Researcher: The target is an anti-sigma factor antagonist from Streptomycetaceae: MFSDTDSITLTDVVQTQGCAMLRVAGKLDVSTEQQLQEHAGTLVDAGHHHLVLDLTALAFCDSRGLNCLLSLNWLCQRFNGELLLAAVGNRVLQMLALTGTQHVFRCYPTPGAALAAVPPEHRPVWPPTG

The starting nanobody, numbered sequentially along its chain, is: QVQLQESGGGLVQAGGSLRLSCTTSGFTFGTYSISWFRQAPGEEREFVGAIYIGLMLFDYADSVKGRFTISRDNAKNTFYLQMNSLKTEDTAVYYCAKSAYYQPGGAIEYIDYWGQGTQVTVSS

Here is the predicted structure of the unmutated complex.
């Protein structure tokens, strides 16, 4: 039996006044995209216009998930920020390449690399202390 | 089921004002923009403005900035286009539209639902 509990887990990792990093785990598709769009929209509305998505644990993204990422990219740019994708898995990279959208996104091999691309005045301390 | 119905169109003199309404049914948190478009005879549909749901963000076409204002009622199921200082070139059928994504104004390919339209005629 196919489970409709295909889920997405969103974890706020670090925030500054102008930046937020959000870890996205699971699947990004029609059943989960609203959770990401709502959470990320709230972060952008709060002033985190440089949004880093840590995709280390994102196992799946379909065409609806891609539209969600494109939507968030536009939203960040509308506020003079940027969507930054970190640790994009091979399956998701392949989907970006097949759709011709890989050049639309700023992709980085690690969360640290993505954060380093955030303007210094918004850049969080990384790795977190503790 | 999402349905959109425009109302409030009619005949108005240049310099006048008119308020259009877009009533949505089945509205949910899965709607991220409500847009107004217009189409004059012989022309393609033209973006007028948008409200981005859950944000304090509005976009307007340059041709209507300062004259048109989008707003939403407290029940969150009716959206308004207040049109002031109307010009004869504002004559068109006005449509409201909905998208499941935040998108640039005028991105017609992302519109999920269109209303049937309401005629606005501005006489000189």
């Amino acid at each position: 039996m196919f489970s409709d509990t295909d889920s997405i887990t969103l974890t706020d990792v670090v925030q500054t006044q102008g930046c937020a990093m959000l870890r996205v785990a699971g699947k990004l598709d029609v059943s989960t995209e609203q959770q990401l769009q709502e959470h990320a929209g709230t972060l952008v509305d709060a002033g985190h216009h440089h949004l880093v998505l840590d995709l280390t644990a994102l196992a799946f993204c379909d065409s609806r998930g891609l539209n969600c990422l494109l939507s968030l990219n536009w939203l960040c740019q509308r506020f003079n920020g940027e969507l930054l994708l970190a640790a994009v898995g091979n399956r998701v990279l392949q989907m970006l390449a097949l759709t011709g959208t890989q050049h639309v996104f700023r992709c980085y091999p690690t969360p640290g690399a993505a954060l380093a691309a955030v303007p210094p005045e918004h850049r969080p301390v990384w790795p977190p202390t503790g | 089921q999402v349905q959109l119905q425009e109302s409030g169109g009619g005949l108005v003199q240049a310099g006048g004002s008119l308020r259009l309404s877009c009533t949505t049914s089945g509205f949910t948190f899965g709607t991220y923009s409500i847009s107004w478009f217009r189409q004059a005879p012989g022309e393609e549909r033209e973006f007028v403005g948008a409200i981005y749901i859950g944000l304090m963000l509005f976009d307007y076409a340059d041709s209507v900035k300062g004259r048109f204002t989008i707003s939403r009622d407290n029940a969150k199921n009716t959206f308004y286009l207040q049109m002031n200082s109307l010009k004869t070139e504002d004559t068109a059928v006005y449509y409201c539209a909905k998208s499941a994504y935040y998108q640039p104004g005028g991105a017609i390919e992302y519109i999920d639902y269109w209303g049937q339209g309401t005629q606005v005629t501005v006489s000189s």

How does it sit?

Modeller: All structures and effects here are predictions, with no binding measurements behind them. The nanobody lies against a helical surface. In CDR3, its Tyr101 hydrogen-bonds to target Glu33 and Arg64, while its Tyr102 rests against target Gln37, Trp74 and Leu75. Binder Tyr52 and Pro104 also meet that tryptophan. CDR2 supplies a salt bridge from Asp59 to target Arg78, and CDR1 reaches target Gln34 and Gln37 through Tyr32.

Researcher: Each round is compared with the template, the best design so far. What does Y52M in CDR2 do?

Modeller: It gives a large predicted loss. The tyrosine ring lies against target Trp74, whereas the methionine variant cannot be placed reliably. A flexible chain may be a poor substitute for that aromatic face.

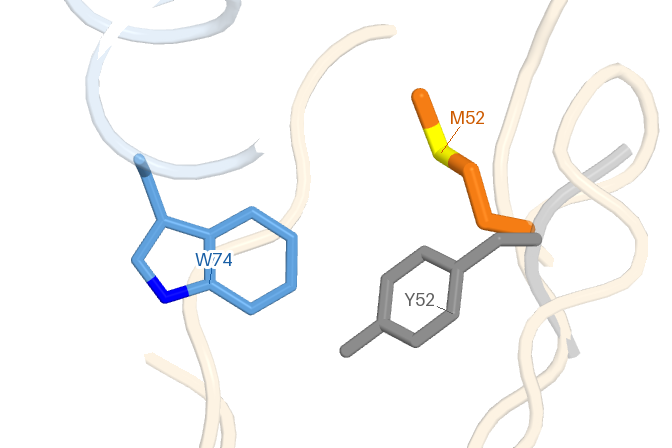
Y52M overlaid on the template's pose near target Trp74, with the old side chain gray, the new one orange and target residues blue. These views use one predicted model apiece and draw its polar contacts as dashes; the description keeps to bonds found in a majority of the models.

Researcher: And D59E in CDR2 with P104A in CDR3?

Modeller: Predicted affinity is lower. The edits lengthen the acid that pairs with target Arg78 and remove the proline ring beside target Trp74. The new contacts are uncertain, and either edit could be responsible.

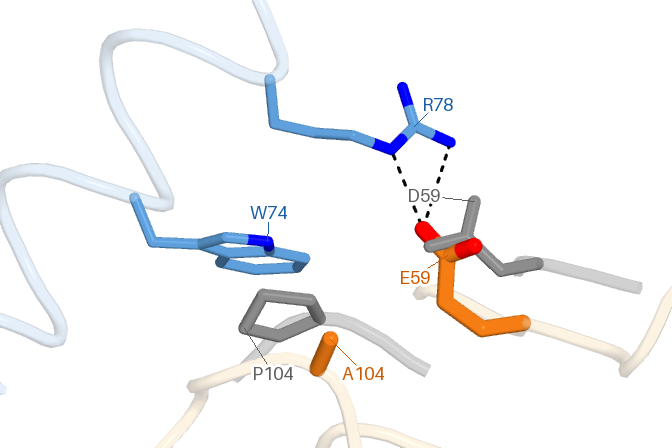
D59E and P104A with target Trp74 and Arg78.

Researcher: What about F58M in CDR2 with Y102S in CDR3?

Modeller: The modelled interaction gets much weaker, with no dependable pose. Binder Phe58 only grazes target Arg78, while Tyr102 has broad contacts that serine is probably too small to keep. That makes Y102S the likelier cause, though this round cannot separate them.

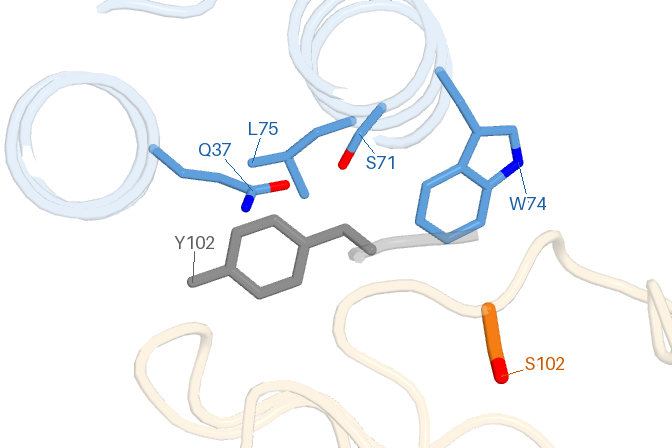
Y102S overlaid on the template's pose, with target Gln37, Ser71, Trp74 and Leu75.

Researcher: How do Y52D and P104Q fare together?

Modeller: They are predicted to be strongly deleterious. Two rings touching target Trp74 give way to polar groups, which plausibly suit its indole poorly. The variant's placement is too uncertain to describe new contacts.

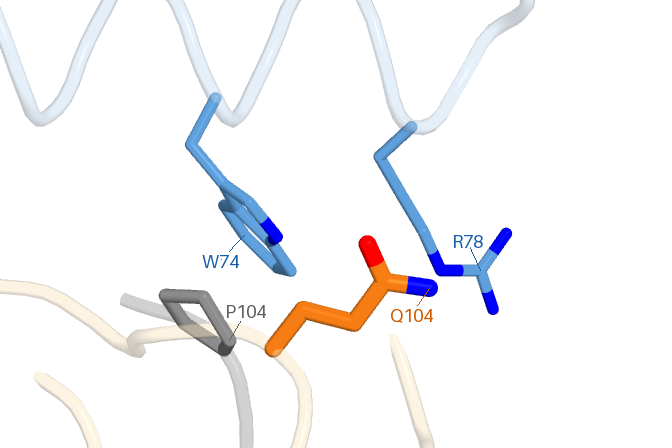
P104Q overlaid on the template's pose, with target Trp74 and Arg78.

Researcher: What happens with G30N in CDR1?

Modeller: There is a predicted loss. Glycine hardly reaches target Gln34, and the variant has no reliable pose, so the contacts leave this unexplained.

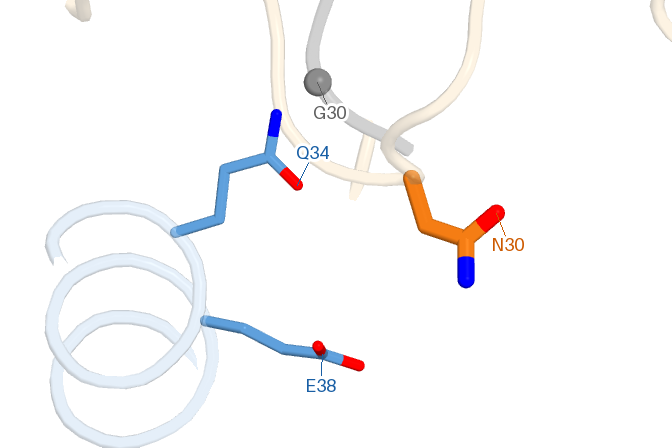
G30N overlaid on the template's pose, with target Gln34 and Glu38.

Researcher: And L55V in CDR2 with Q103F in CDR3?

Modeller: Predicted affinity is much higher, and both edits enter the template. Binder Gln103 only skims the surface, whereas phenylalanine settles against target Asn67, Leu70 and Ser71, plausibly burying more nonpolar area. Valine keeps the contact with target Leu75 and trades target Asp45 for Gly41. Binder Thr31 also gains hydrogen bonds to target Gln34 and Gln37 as binder Tyr32 loses its contacts with them. Neither edit can take sole credit.

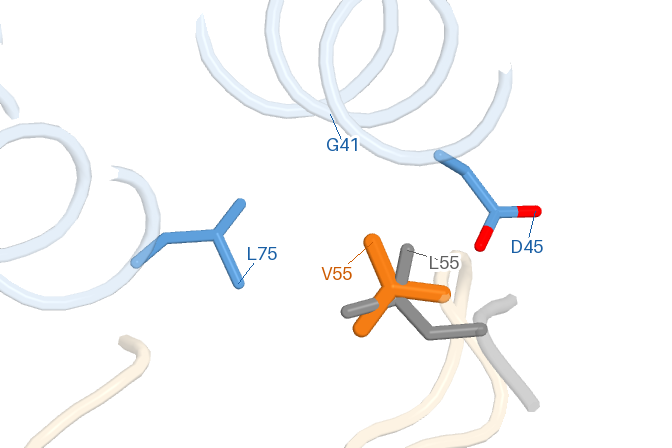
L55V with target Gly41, Asp45 and Leu75.

Researcher: What does F103A do to that template?

Modeller: It brings a large predicted loss. Alanine keeps no stable contact where the ring meets target Asn67, Leu70 and Ser71, and binder Tyr101 stops packing against target Arg64. This suggests the ring matters, though it leaves Val55's contribution open.

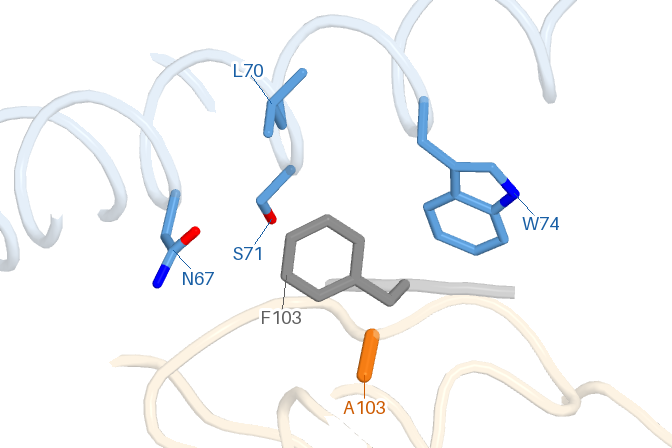
F103A with target Asn67, Leu70, Ser71 and Trp74.

Researcher: How about Y52S with Y102N?

Modeller: Predicted affinity falls sharply, and no trustworthy pose emerges. Both tyrosines touch target Trp74, and small polar replacements probably cannot cover it. Their separate effects are unresolved.

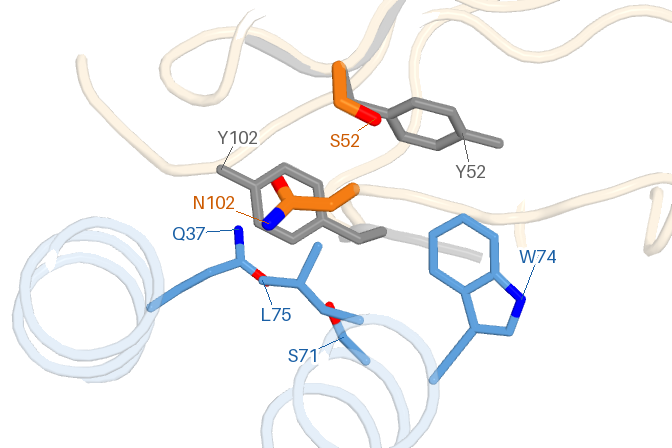
Y52S and Y102N overlaid on the template's pose, with target Gln37, Ser71, Trp74 and Leu75.

Researcher: And Y102L alone?

Modeller: The modelled interaction gets far weaker. Leucine only brushes the tyrosine's partners, target Gln37, Ser71, Trp74 and Leu75. Binder Asp59 also loses its salt bridge, and binder Tyr101 its packing against target Ser71. Hydrophobicity alone seems insufficient here without the ring's reach and shape.

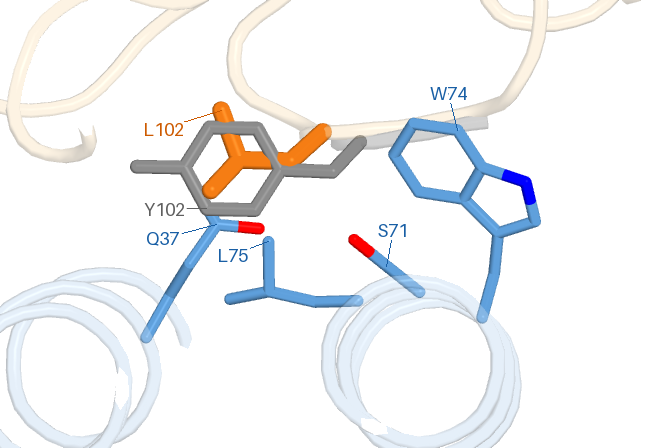
Y102L with target Gln37, Ser71, Trp74 and Leu75.

Researcher: What comes of L57V in CDR2 with A100R in CDR3?

Modeller: The pair is predicted to be highly deleterious. In the template, Leu57 lies against target Trp74 and Arg78, and the binder backbone at Ala100 hydrogen-bonds to target Gln37. Valine's shorter reach or arginine's bulk and charge could be responsible, but the variant's pose is too uncertain to tell.

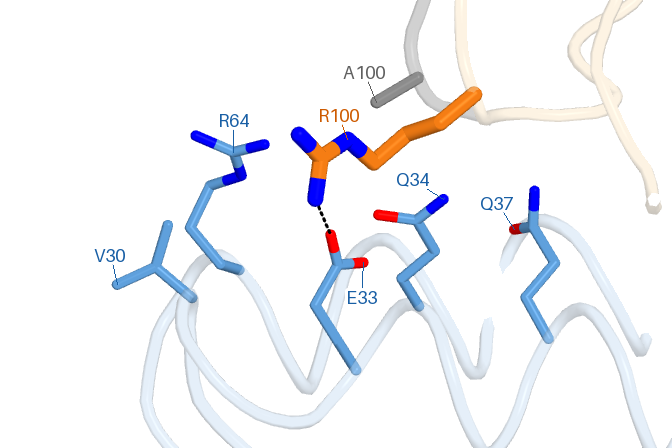
A100R with target Val30, Glu33, Gln34, Gln37 and Arg64.

Researcher: What about P104I by itself?

Modeller: A large predicted loss follows. Proline sits against target Trp74, while the isoleucine variant has no convincing placement. Since isoleucine is also nonpolar, proline's compact shape or its restraint of the loop may be what counts.

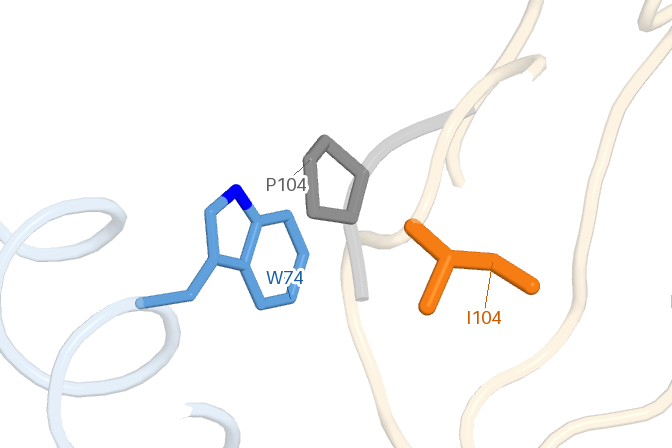
P104I overlaid on the template's pose, with target Trp74.

Researcher: And A100N?

Modeller: It is predicted to be beneficial and joins the template. Asparagine keeps the same backbone hydrogen bond to target Gln37, so the benefit may be indirect. Binder Thr31 gains a backbone hydrogen bond to that glutamine and binder Val55 now touches target Asp45, although binder Tyr101 loses its packing against target Arg64.

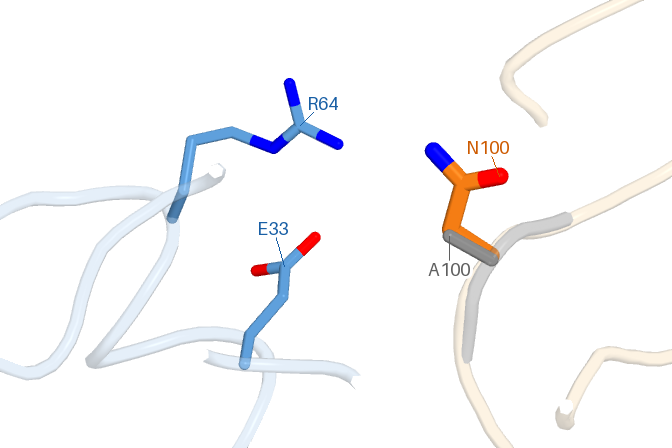
A100N with target Glu33 and Arg64.

Researcher: How does D59W fare?

Modeller: Predicted affinity is much lower. Tryptophan rests against target Arg78, but aspartate's salt bridge is gone. Packing apparently cannot replace that charge pairing.

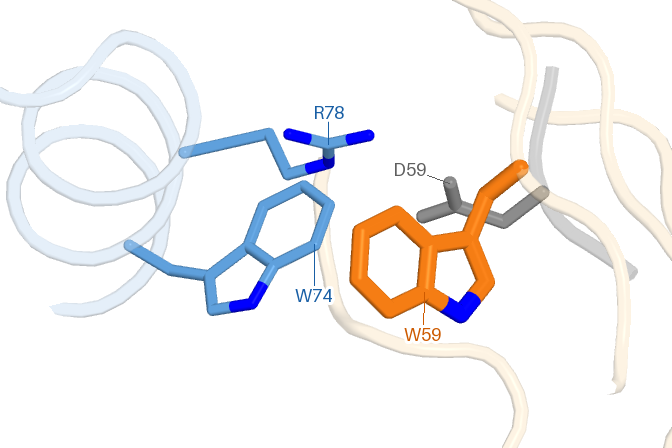
D59W with target Trp74 and Arg78.

Researcher: What does N100R do?

Modeller: The modelled interaction gets weaker. Arginine keeps the backbone bond to target Gln37 and adds a salt bridge to target Glu33, but it also presses against the positively charged target Arg64. Binder Thr31 loses its backbone bond to target Gln37 too. Repulsion and that lost bond may outweigh the new bridge.

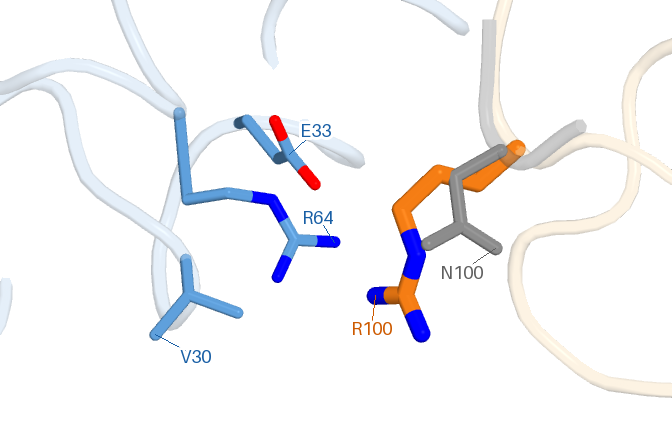
N100R with target Val30, Glu33 and Arg64.

Researcher: And M56S in CDR2?

Modeller: That gives a predicted gain and is carried forward. Methionine scarcely meets target Asp45, whereas serine hydrogen-bonds to it through both backbone and side chain. A small hydroxyl donor plausibly suits the carboxylate better.

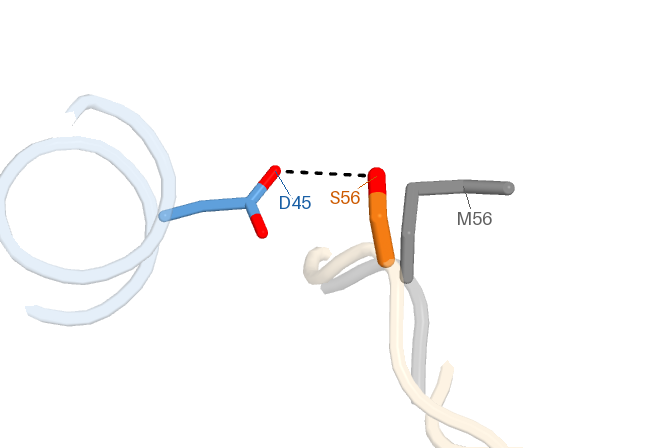
M56S with target Asp45.

Researcher: Which design ranks highest overall?

Modeller: The one carrying L55V, M56S, A100N and Q103F, with a confidently modelled interface and a large predicted gain over the start: QVQLQESGGGLVQAGGSLRLSCTTSGFTFGTYSISWFRQAPGEEREFVGAIYIGVSLFDYADSVKGRFTISRDNAKNTFYLQMNSLKTEDTAVYYCAKSNYYFPGGAIEYIDYWGQGTQVTVSS

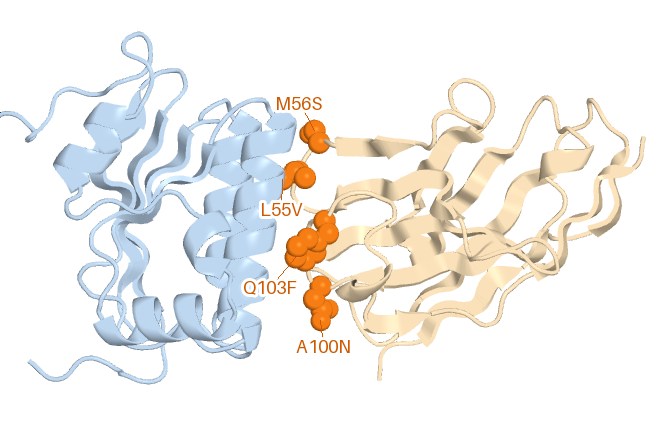
The whole final complex, with the target pale blue, the binder pale orange and side chains that differ from the start as orange spheres.

Researcher: What does this target want from a binder?

Modeller: The predictions favor rings around target Trp74, supplied by binder Tyr52, Tyr102 and Pro104, with binder Leu57 alongside. They also favor phenylalanine at binder position 103, against target Leu70 and Ser71. Binder Tyr101 and Thr31 make extensive contacts, though neither is varied.

Around that core, the preferred design pairs its Asp59 with target Arg78, offers its Ser56 hydroxyl to target Asp45, sets its compact Val55 against target Leu75 and carries neutral asparagine at position 100. The predictions argue against swapping the core rings for aliphatic or small polar side chains, trading the salt bridge for bulk, or placing a positive charge beside target Arg64.